Remodelling an antibody Fv against a GyrI-like protein

The target was a GyrI-like small molecule binding domain-containing protein from Bifidobacterium: MQTVFLIIKQVEGVKHLAGVAATIGDAAKLLAKWEPECPDNFNFLGTKEEYGVTRHLFNIPFNMEYLIYEVPMNSEVPAELFKKEYGGI

The starting Fv, with heavy (HC) and light (LC) chains, was: VH: EVQLVESGGGLVQPGGSLRLSCAASGFTFDATGTNWVRQAPGKGLEWVGQINNFYGLITTHYAESVKGRFTISRDDSKNSLYLQMNSLKTEDTAVYYCARTYFTVDQKSLYWGQGTTVTVSS VL: DIVMTQTPLSLSVTPGQPASISCKSSQSVTASSGDILLNWVLQKPGQSPQRLIYEASNRDSGVPDRFSGSGSGTDFTLKISRVEAEDVGVYYCMQYYYGYTFGQGTKLEIK

Folding the sequences together gives this model.
């Protein structure tokens, strides 16, 4: 089973697909490329299971979030990965 | 078994420097976070700073009270973390702990060392 | 700067009775993802600190069922359903949403 890494950028609850990587290391490199002011401005906040897949959470506080989802190749992507989170909880 | 051992504490005069070490065993470094936390005598816990590694994405952060004076670094070949403390003040007197976590889905374990004592006094 | 305020600062409990500790943050510590970036830490007498609860409500490995965490937004609670002698120590809430800050600590003693 092959896994791809979907990178979601979230600003004020609005989600955008920012990229796709073949490995977790390549996903990390994309984040570093997009946020060149690491290490000072960018936080890794943890990993959990979400919508049946593994998710890694990062933020620039009070600005934006990045979510890396580990998704099996040739699978349906849970719709929740792209849903806007209005109502703030 | 995961073990963390702090060392390098001691007595130092104000304005001096000291380097603390945190040696770890039982870890891989690919997805870990490490924090320095201190506790002044008779006081509560105070976060000092952190270094995180997410598959090569390295980030560091510091408490405002130590920015510009303290620097966290790591040596992966020795599985060790360092806290370089410069321009020390009497209010930096504390027991210093290192604390580490794995970034795993099933278990978000946090491990603490035994602490090393820093005394900043004339 | 997120300030964490704990109440009470000291708590004296008869063994077998419940205990409750409140923690309030000056700003929300919930990410847009829904993650609640708040931990509870216990320091027993003469020991290093240890985490009890992560993400507001999840018990760390080896933490007894009598400990439970709850809350959202800016208000969080740690409950001990039946206090035992081994629970003596100082309990801290800690946020890690923006900077890392601890509450003042709540000292739990046996009456």
């Amino acid at each position: 089973m092959q896994t791809v890494f979907l990178i979601i950028k979230q600003v004020e609850g609005v989600k955008h697909l920012a990229g796709v990587a073949a490995t977790i290391g390549d996903a990390a490199k994309l984040l570093a490329k997009w946020e060149p002011e690491c290490p000072d401005n960018f936080n890794f906040l943890g990993t959990k299971e979400e919508y049946g897949v593994t998710r890694h959470l990062f933020n620039i506080p009070f600005n934006m979030e990045y979510l890396i989802y580990e998704v099996p190749m040739n699978s349906e992507v849970p719709a929740e990965l792209f849903k806007k989170e209005y109502g703030g909880i | 078994e995961v073990q963390l051992v702090e060392s390098g504490g001691g007595l130092v005069q104000p304005g001096g420097s000291l380097r603390l070490s945190c040696a770890a065993s039982g870890f891989t470094f690919d997805a870990t976070g490490t924090n320095w936390v201190r506790q002044a005598p008779g006081k509560g816990l105070e976060w000092v700073g952190q270094i995180n590694n997410f598959y090569g994405l390295i980030t560091t952060h510091y408490a405002e009270s130590v920015k510009g004076r303290f620097t966290i670094s790591r040596d992966d070949s020795k599985n060790s973390l360092y806290l370089q403390m410069n321009s020390l003040k009497t209010e930096d007197t504390a027991v210093y702990y290192c604390a580490r976590t794995y970034f795993t889905v099933d278990q978000k374990s946090l491990y603490w060392g035994q602490g090393t004592t820093v005394t900043v006094s004339s | 700067d997120i300030v964490m305020t704990q109440t009470p600062l000291s708590l004296s409990v008869t063994p077998g009775q419940p205990a409750s500790i409140s923690c309030k943050s000056s700003q929300s510590v919930t990410a847009s993802s829904g993650d609640i970036l708040l931990n509870w830490v216990l320091q027993k007498p003469g020991q290093s600190p240890q985490r009890l609860i992560y993400e507001a409500s999840n018990r760390d490995s080896g933490v007894p069922d009598r400990f439970s965490g709850s809350g959202s937004g800016t208000d969080f609670t740690l409950k001990i359903s039946r206090v035992e002698a081994e629970d003596v120590g100082v309990y801290y809430c800690m946020q890690y949403y923006y900077g890392y800050t601890f509450g003042q600590g709540t000292k739990l003693e046996i009456k």

The site spanned a sheet, its flanking loops and a helix. CDR-H2 faced a hydrophobic patch around the target's Ile24, Ala28 and Phe44, while CDR-H3 followed the strand toward Lys48. The LC faced the target's Lys48, Arg55 and Glu65 and its Pro61–Phe62 loop.

Binder residues carry HC or LC, numbered sequentially along each chain; unlabelled residues are the target's. All structures and binding changes came from a model's predictions, not from measurement.

Round 1 made the swap LC Y98D, replacing a CDR-L3 tyrosine that lay against Pro61 and Phe62. Compared with the start, it was predicted to enhance affinity, and it became the parent sequence. The aspartate kept both contacts, while LC Ile2 and LC Tyr97 gained a hold on the same loop. The smaller side chain probably let its neighbours settle closer.

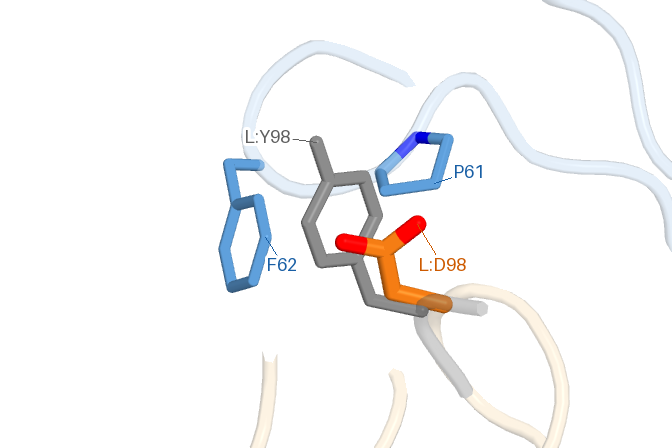
LC Y98D beside Pro61 and Phe62, with the old side chain gray, the new one orange and target residues blue. Here and below, any dashes link polar atoms that lie close in one sampled model; the description keeps to bonds found in a majority of the models.

Round 2 combined HC L57I and LC E55G. The leucine touched Leu31, Ala32, Cys38 and Phe42; the glutamate formed a salt bridge with Lys48. Predicted target engagement fell far below that of the parent sequence. No reliable pose emerged, so the altered branching, the missing charge or both could have been responsible.

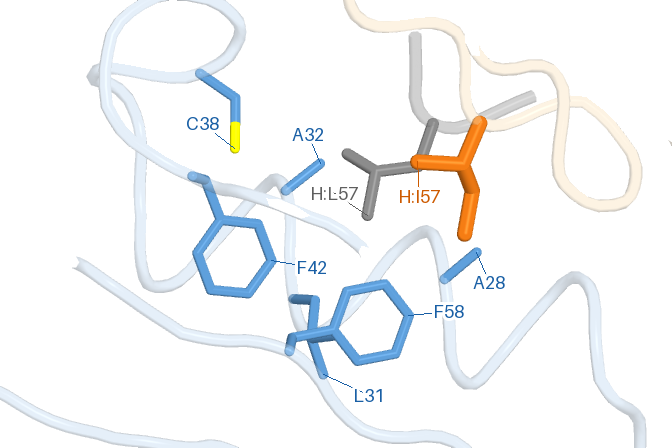
HC L57I, laid onto the earlier pose, near Leu31, Ala32, Cys38 and Phe42.

Round 3 tried HC Y55V, at a CDR-H2 tyrosine resting on Ile24. Put simply, the binder was expected to stick far less tightly. The complex could not be placed with confidence. A short valine may cover the helix less well than an aromatic ring.

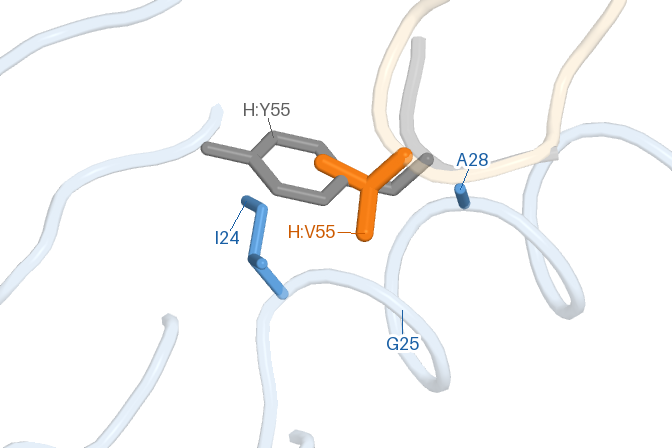
HC Y55V beside Ile24, Gly25 and Ala28.

Round 4 paired LC D35Y with LC Y97F. The aspartate bridged Lys48 and Arg55, and the tyrosine touched Pro61 and Phe62, hydrogen-bonding to the latter's backbone. The computed call was that binding was sharply down. The pose was uncertain, but losing the carboxylate, the hydroxyl or both plausibly removed polar anchoring.

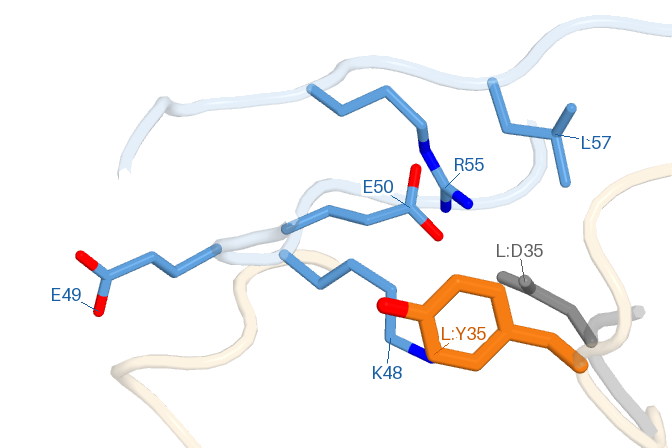
LC D35Y, laid onto the earlier pose, near Lys48, Glu50 and Arg55.

Round 5 introduced HC T104E, LC A31V and LC S32Y. The threonine had no steady partner, the alanine grazed Leu57 and Glu65, and the serine's backbone bonded to Gln10 and Glu65. Together the swaps were predicted to enhance affinity, and all were carried forward. HC Glu104 met Thr47, and LC Val31 settled against Leu57 and Glu65. LC Tyr32 spread over Gln10, Glu12, Gly13 and Glu65, adding a main-chain bond to Gly87. Fuller coverage probably helped, though no single swap could be credited.

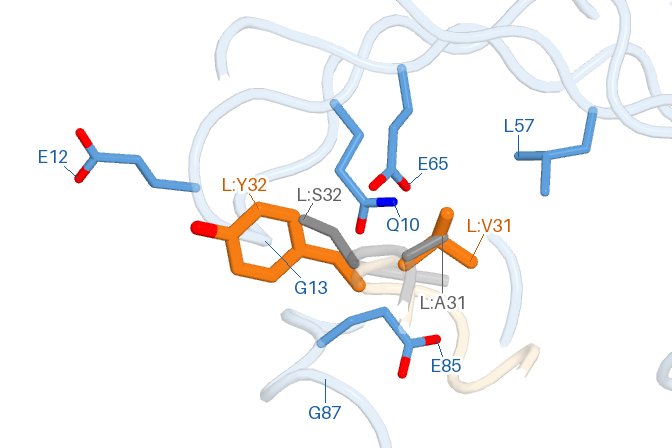
LC S32Y and LC A31V near Gln10, Gly13, Leu57 and Glu65.

Round 6 tested LC Y32K, replacing that broadly packed CDR-L1 ring. Modelled engagement was reduced relative to the parent sequence. Lysine retained Gly13 and Glu65 but gave up Gln10, Glu12 and Gly87 with nothing in return, which likely explained the decline.

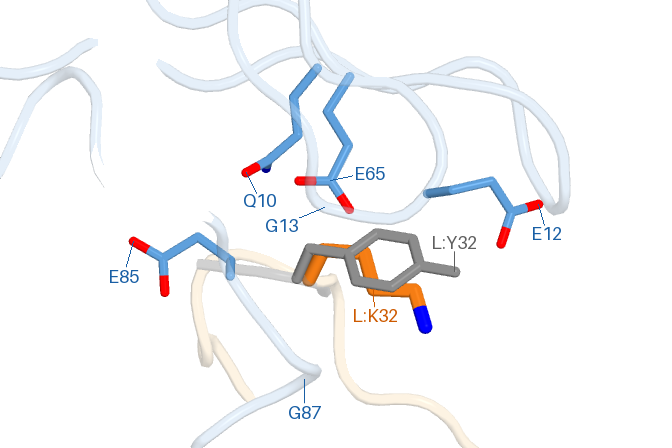
LC Y32K near Gln10, Glu12, Gly13 and Glu65.

Round 7 combined HC Y55W, at the Ile24 contact, with LC V31N, at the valine against Leu57 and Glu65. In short, the binder was predicted to hold much less tightly. Tryptophan added His56, but asparagine left Leu57, and the LC lost backbone bonds to Gly87 and Asn59. A loosened LC may have contributed, as may the bulkier HC ring.

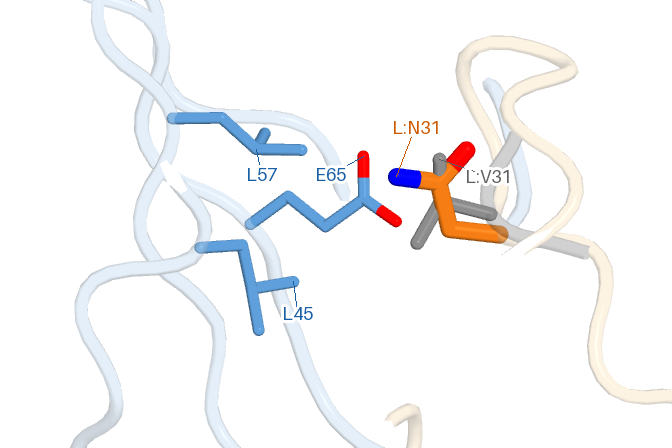
LC V31N near Leu45, Leu57 and Glu65.

Round 8 changed the same valine with LC V31K, alongside LC D98F at the Pro61–Phe62 contact. Here the prediction was that binding went down. Lysine gained a salt bridge to Glu65, but phenylalanine moved to Asn41, and LC Ile2 and LC Gln27 both left Phe62. Releasing that loop may have outweighed the new charge pair.

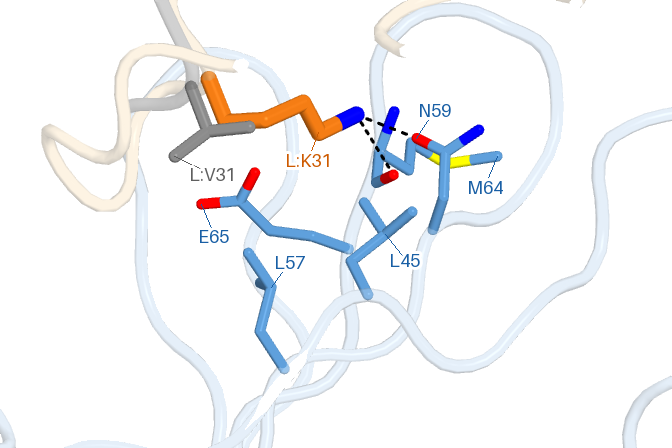
LC V31K near Asn59, Met64 and Glu65.

Round 9 made HC L57I, HC E104N and LC Y32T, at residues touching the Leu31–Phe42 patch, Thr47 and the Gln10–Gly13 stretch, respectively. The set was predicted to reduce affinity greatly. Isoleucine reached only Ala28, asparagine merely brushed Thr47, and threonine lost Glu12, Gly13 and Gly87. Packing thinned at every site, so the blame could not be apportioned.

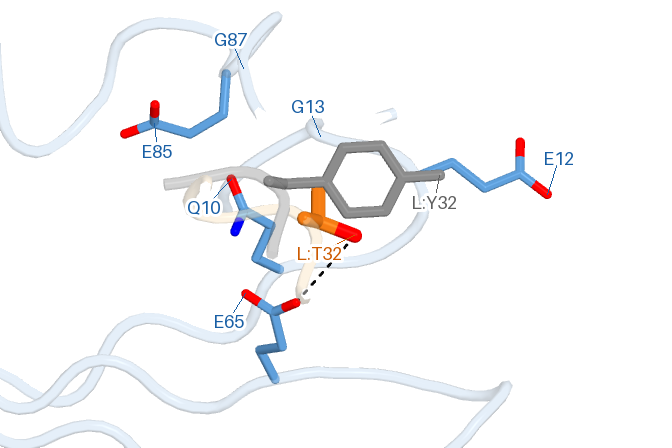
LC Y32T near Gln10, Gly13, Glu65 and Gly87.

Round 10 brought HC F54R, HC I58T and LC S33V. The phenylalanine sat among Ile24, Ala28, Phe44, His56, Phe58 and Ile68; the isoleucine skimmed Cys38 and Pro39; the serine bonded to Gln10. Computed engagement was far below that of the parent sequence. Arginine kept only Phe44, threonine had no steady contact, and valine met Leu67 and Glu65. HC Leu57 also slipped from its patch. A charge in the hydrophobic pocket seemed the likeliest cause, though it was not isolated.

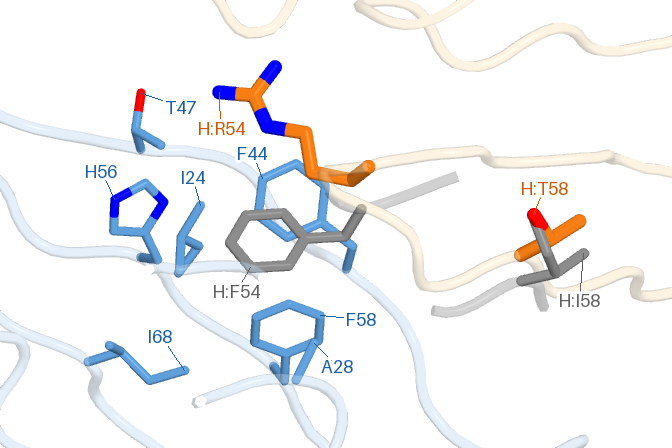
HC F54R and HC I58T with Ile24, Phe44, Phe58 and Ile68.

Round 11 paired HC F103Y, at a ring on Leu45 and Gly46, with LC Y32Q, at the tyrosine over Glu12 and Gly13. Simply put, the binder was expected to stick less tightly. HC Tyr103 touched Phe44 and Gly46 and bonded to Thr47 through its backbone. LC Gln32 bonded to the Glu12 and Gly13 backbones but lost Gly87. The new hydrogen bonds may not have repaid the cost of burying polar groups.

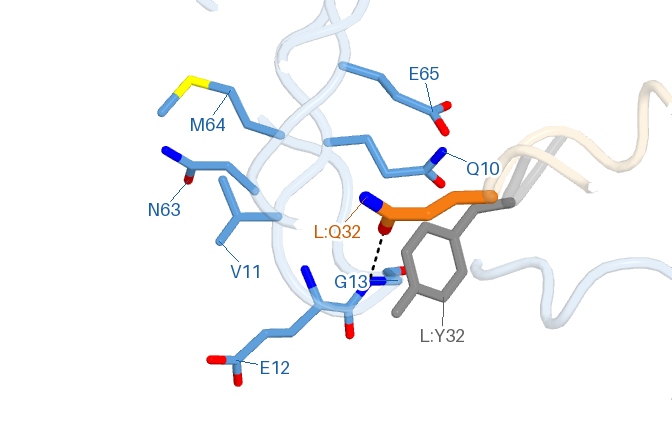
LC Y32Q near Gln10, Glu12, Gly13 and Glu65.

Round 12 replaced that tyrosine with LC Y32D and the serine bonded to Gln10 with LC S33A. The call on predicted binding was roughly flat, and the parent sequence stayed. Aspartate touched Gln10, Gly13 and Glu65 and bonded to the Gly13 backbone, while the alanine's backbone bonded to Glu65. These contacts perhaps offset both the missing ring and repulsion from Glu65.

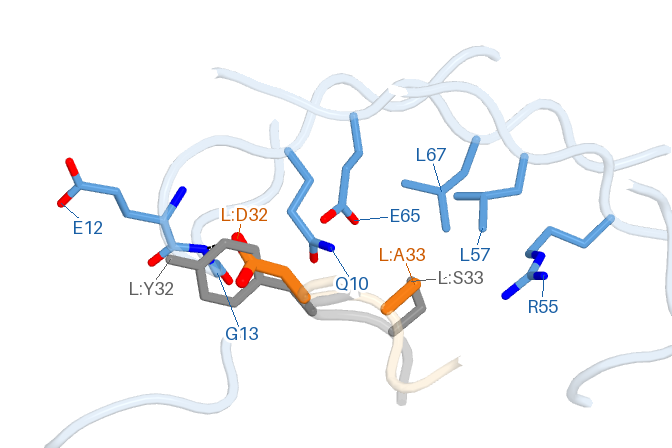
LC Y32D and LC S33A near Gln10, Gly13 and Glu65.

Round 13 tried HC F29S and HC K108Q, neither at a steady target contact. The pair was predicted to enhance affinity and was kept. Serine made no steady contact and glutamine only grazed Leu45 and Gly46, but HC Thr59 and HC His61 gained contacts with Phe42, and HC Val105 with Glu49. The benefit may have been indirect; the contacts did not clearly explain it.

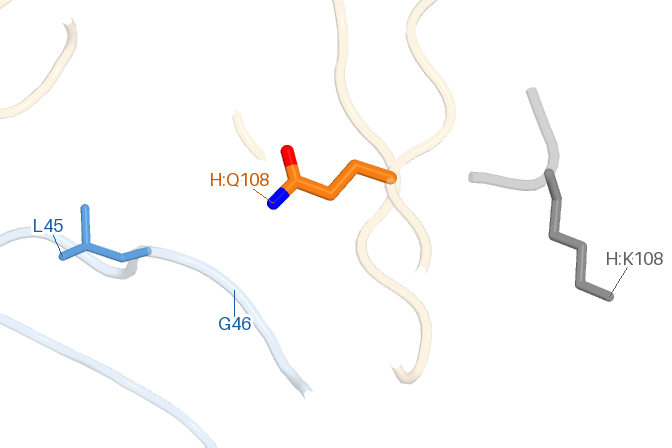
HC K108Q near Leu45 and Gly46, with the old binder laid onto the new pose.

Round 14 combined HC Y55V, at Ile24, with HC V105I, at a valine along Thr47, Lys48 and Glu49. Predicted engagement was reduced relative to the parent sequence. Isoleucine added Thr54 and HC Val55 still touched Ile24, but HC Phe54 lost Ile68 and HC Asp106 lost its packing against Glu49. The tyrosine may have helped seat its neighbour in the pocket.

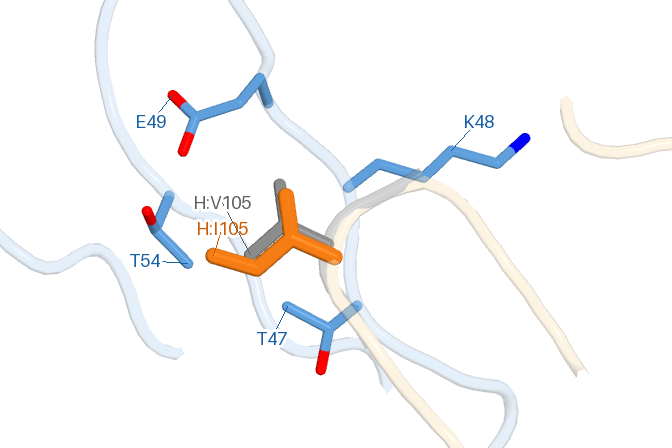
HC V105I near Thr47, Lys48, Glu49 and Thr54.

Round 15 joined HC Y55V with LC Y32D, removing the ring on Ile24 and the ring now on Glu12, Gly13, Glu85 and Tyr86. Plainly put, the modelled binder stuck far less tightly. Valine kept Ile24, but HC Phe54 again lost Ile68, and aspartate sat near the like-charged Glu65. An aspartate tolerated earlier may have cost more without LC S33A or with CDR-H2 disturbed.

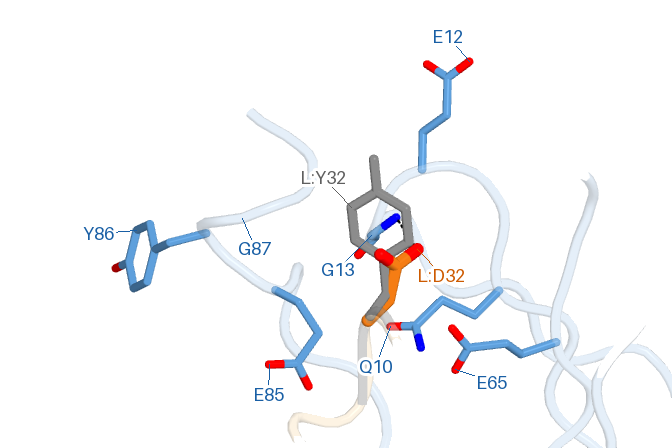
LC Y32D near Gly13, Glu65, Glu85 and Tyr86.

Round 16 made HC N52Q, at an asparagine just brushing Phe44, and LC Y100R, at a tyrosine without a steady partner. The computed call was that binding was up, and both swaps were retained. Glutamine lay against Phe44 and bonded to its backbone, arginine made no steady contact, and HC Gln108 gained a bond to the Leu45 backbone. The longer amide plausibly reached the strand better, though the arginine could have contributed indirectly.

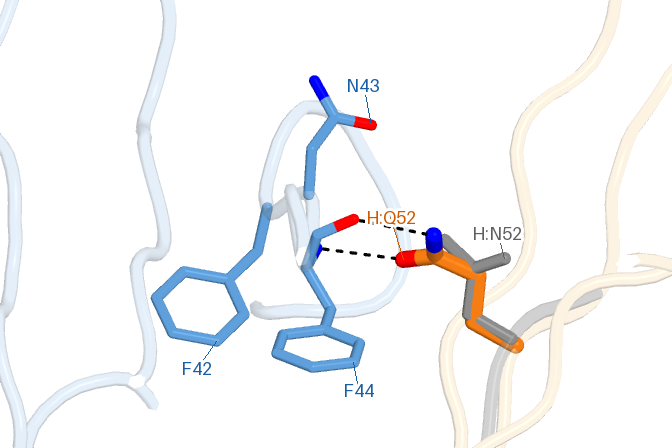
HC N52Q beside Phe42, Asn43 and Phe44.

Round 17 tested HC Q52M at that Phe44 contact. It was predicted to roughly preserve affinity, and the parent sequence stood. Methionine kept the packing without the hydrogen bond, while HC Thr59 and HC Thr60 picked up Pro39. Reach may therefore have mattered more here than the bond itself.

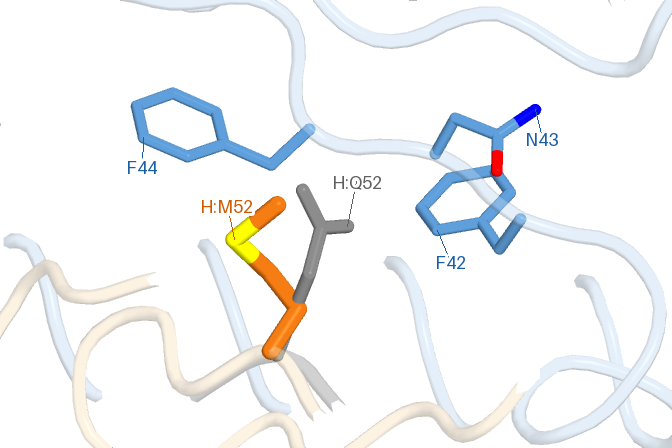
HC Q52M beside Phe42, Asn43 and Phe44.

The best design came from round 16, with a confidently modelled interface and far better predicted binding than the start. It carried HC F29S, N52Q, T104E and K108Q, and LC A31V, S32Y, Y98D and Y100R: VH: EVQLVESGGGLVQPGGSLRLSCAASGFTSDATGTNWVRQAPGKGLEWVGQIQNFYGLITTHYAESVKGRFTISRDDSKNSLYLQMNSLKTEDTAVYYCARTYFEVDQQSLYWGQGTTVTVSS VL: DIVMTQTPLSLSVTPGQPASISCKSSQSVTVYSGDILLNWVLQKPGQSPQRLIYEASNRDSGVPDRFSGSGSGTDFTLKISRVEAEDVGVYYCMQYYDGRTFGQGTKLEIK

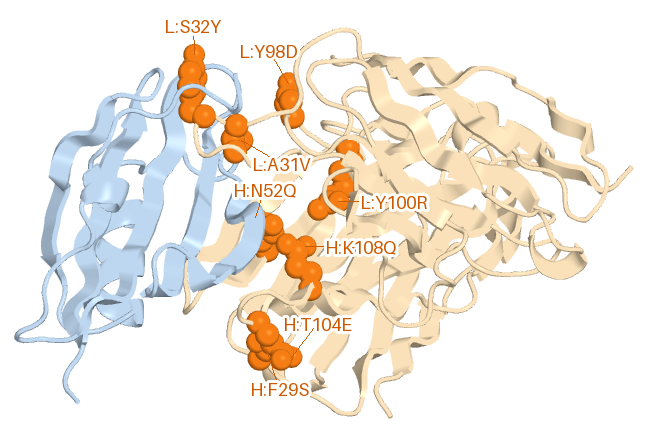
The final complex, with the target pale blue, the binder pale orange and side chains that differ from the start as orange spheres.

For this target, the predictions favored a hydrophobic CDR-H2: HC Phe54 in the pocket, HC Tyr55 on Ile24, HC Leu57 against Leu31, Ala32 and Phe42, and glutamine or methionine at HC 52 reaching Phe44. Along the strand, the preferred design used HC Phe103 and HC Val105 for packing, with HC Asp106 and HC Gln108 bonding to the target's backbone.

On the LC, they favored acidic LC Asp35 and LC Glu55 facing Lys48, with the aspartate also reaching Arg55. They also favored nonpolar LC Val31 and broad LC Tyr32 near Glu65, and LC Tyr97 with a small LC Asp98 at the Pro61–Phe62 loop. Aspartate at LC 32 broke even only alongside LC S33A.

The clearest swaps to avoid were HC Y55V and LC Y32K, each predicted to weaken binding on its own. Combined swaps also argued, less directly, against a charge at HC 54, isoleucine at HC 57 and removing the acids facing Lys48. Extra polar contacts did not reliably make up for lost packing.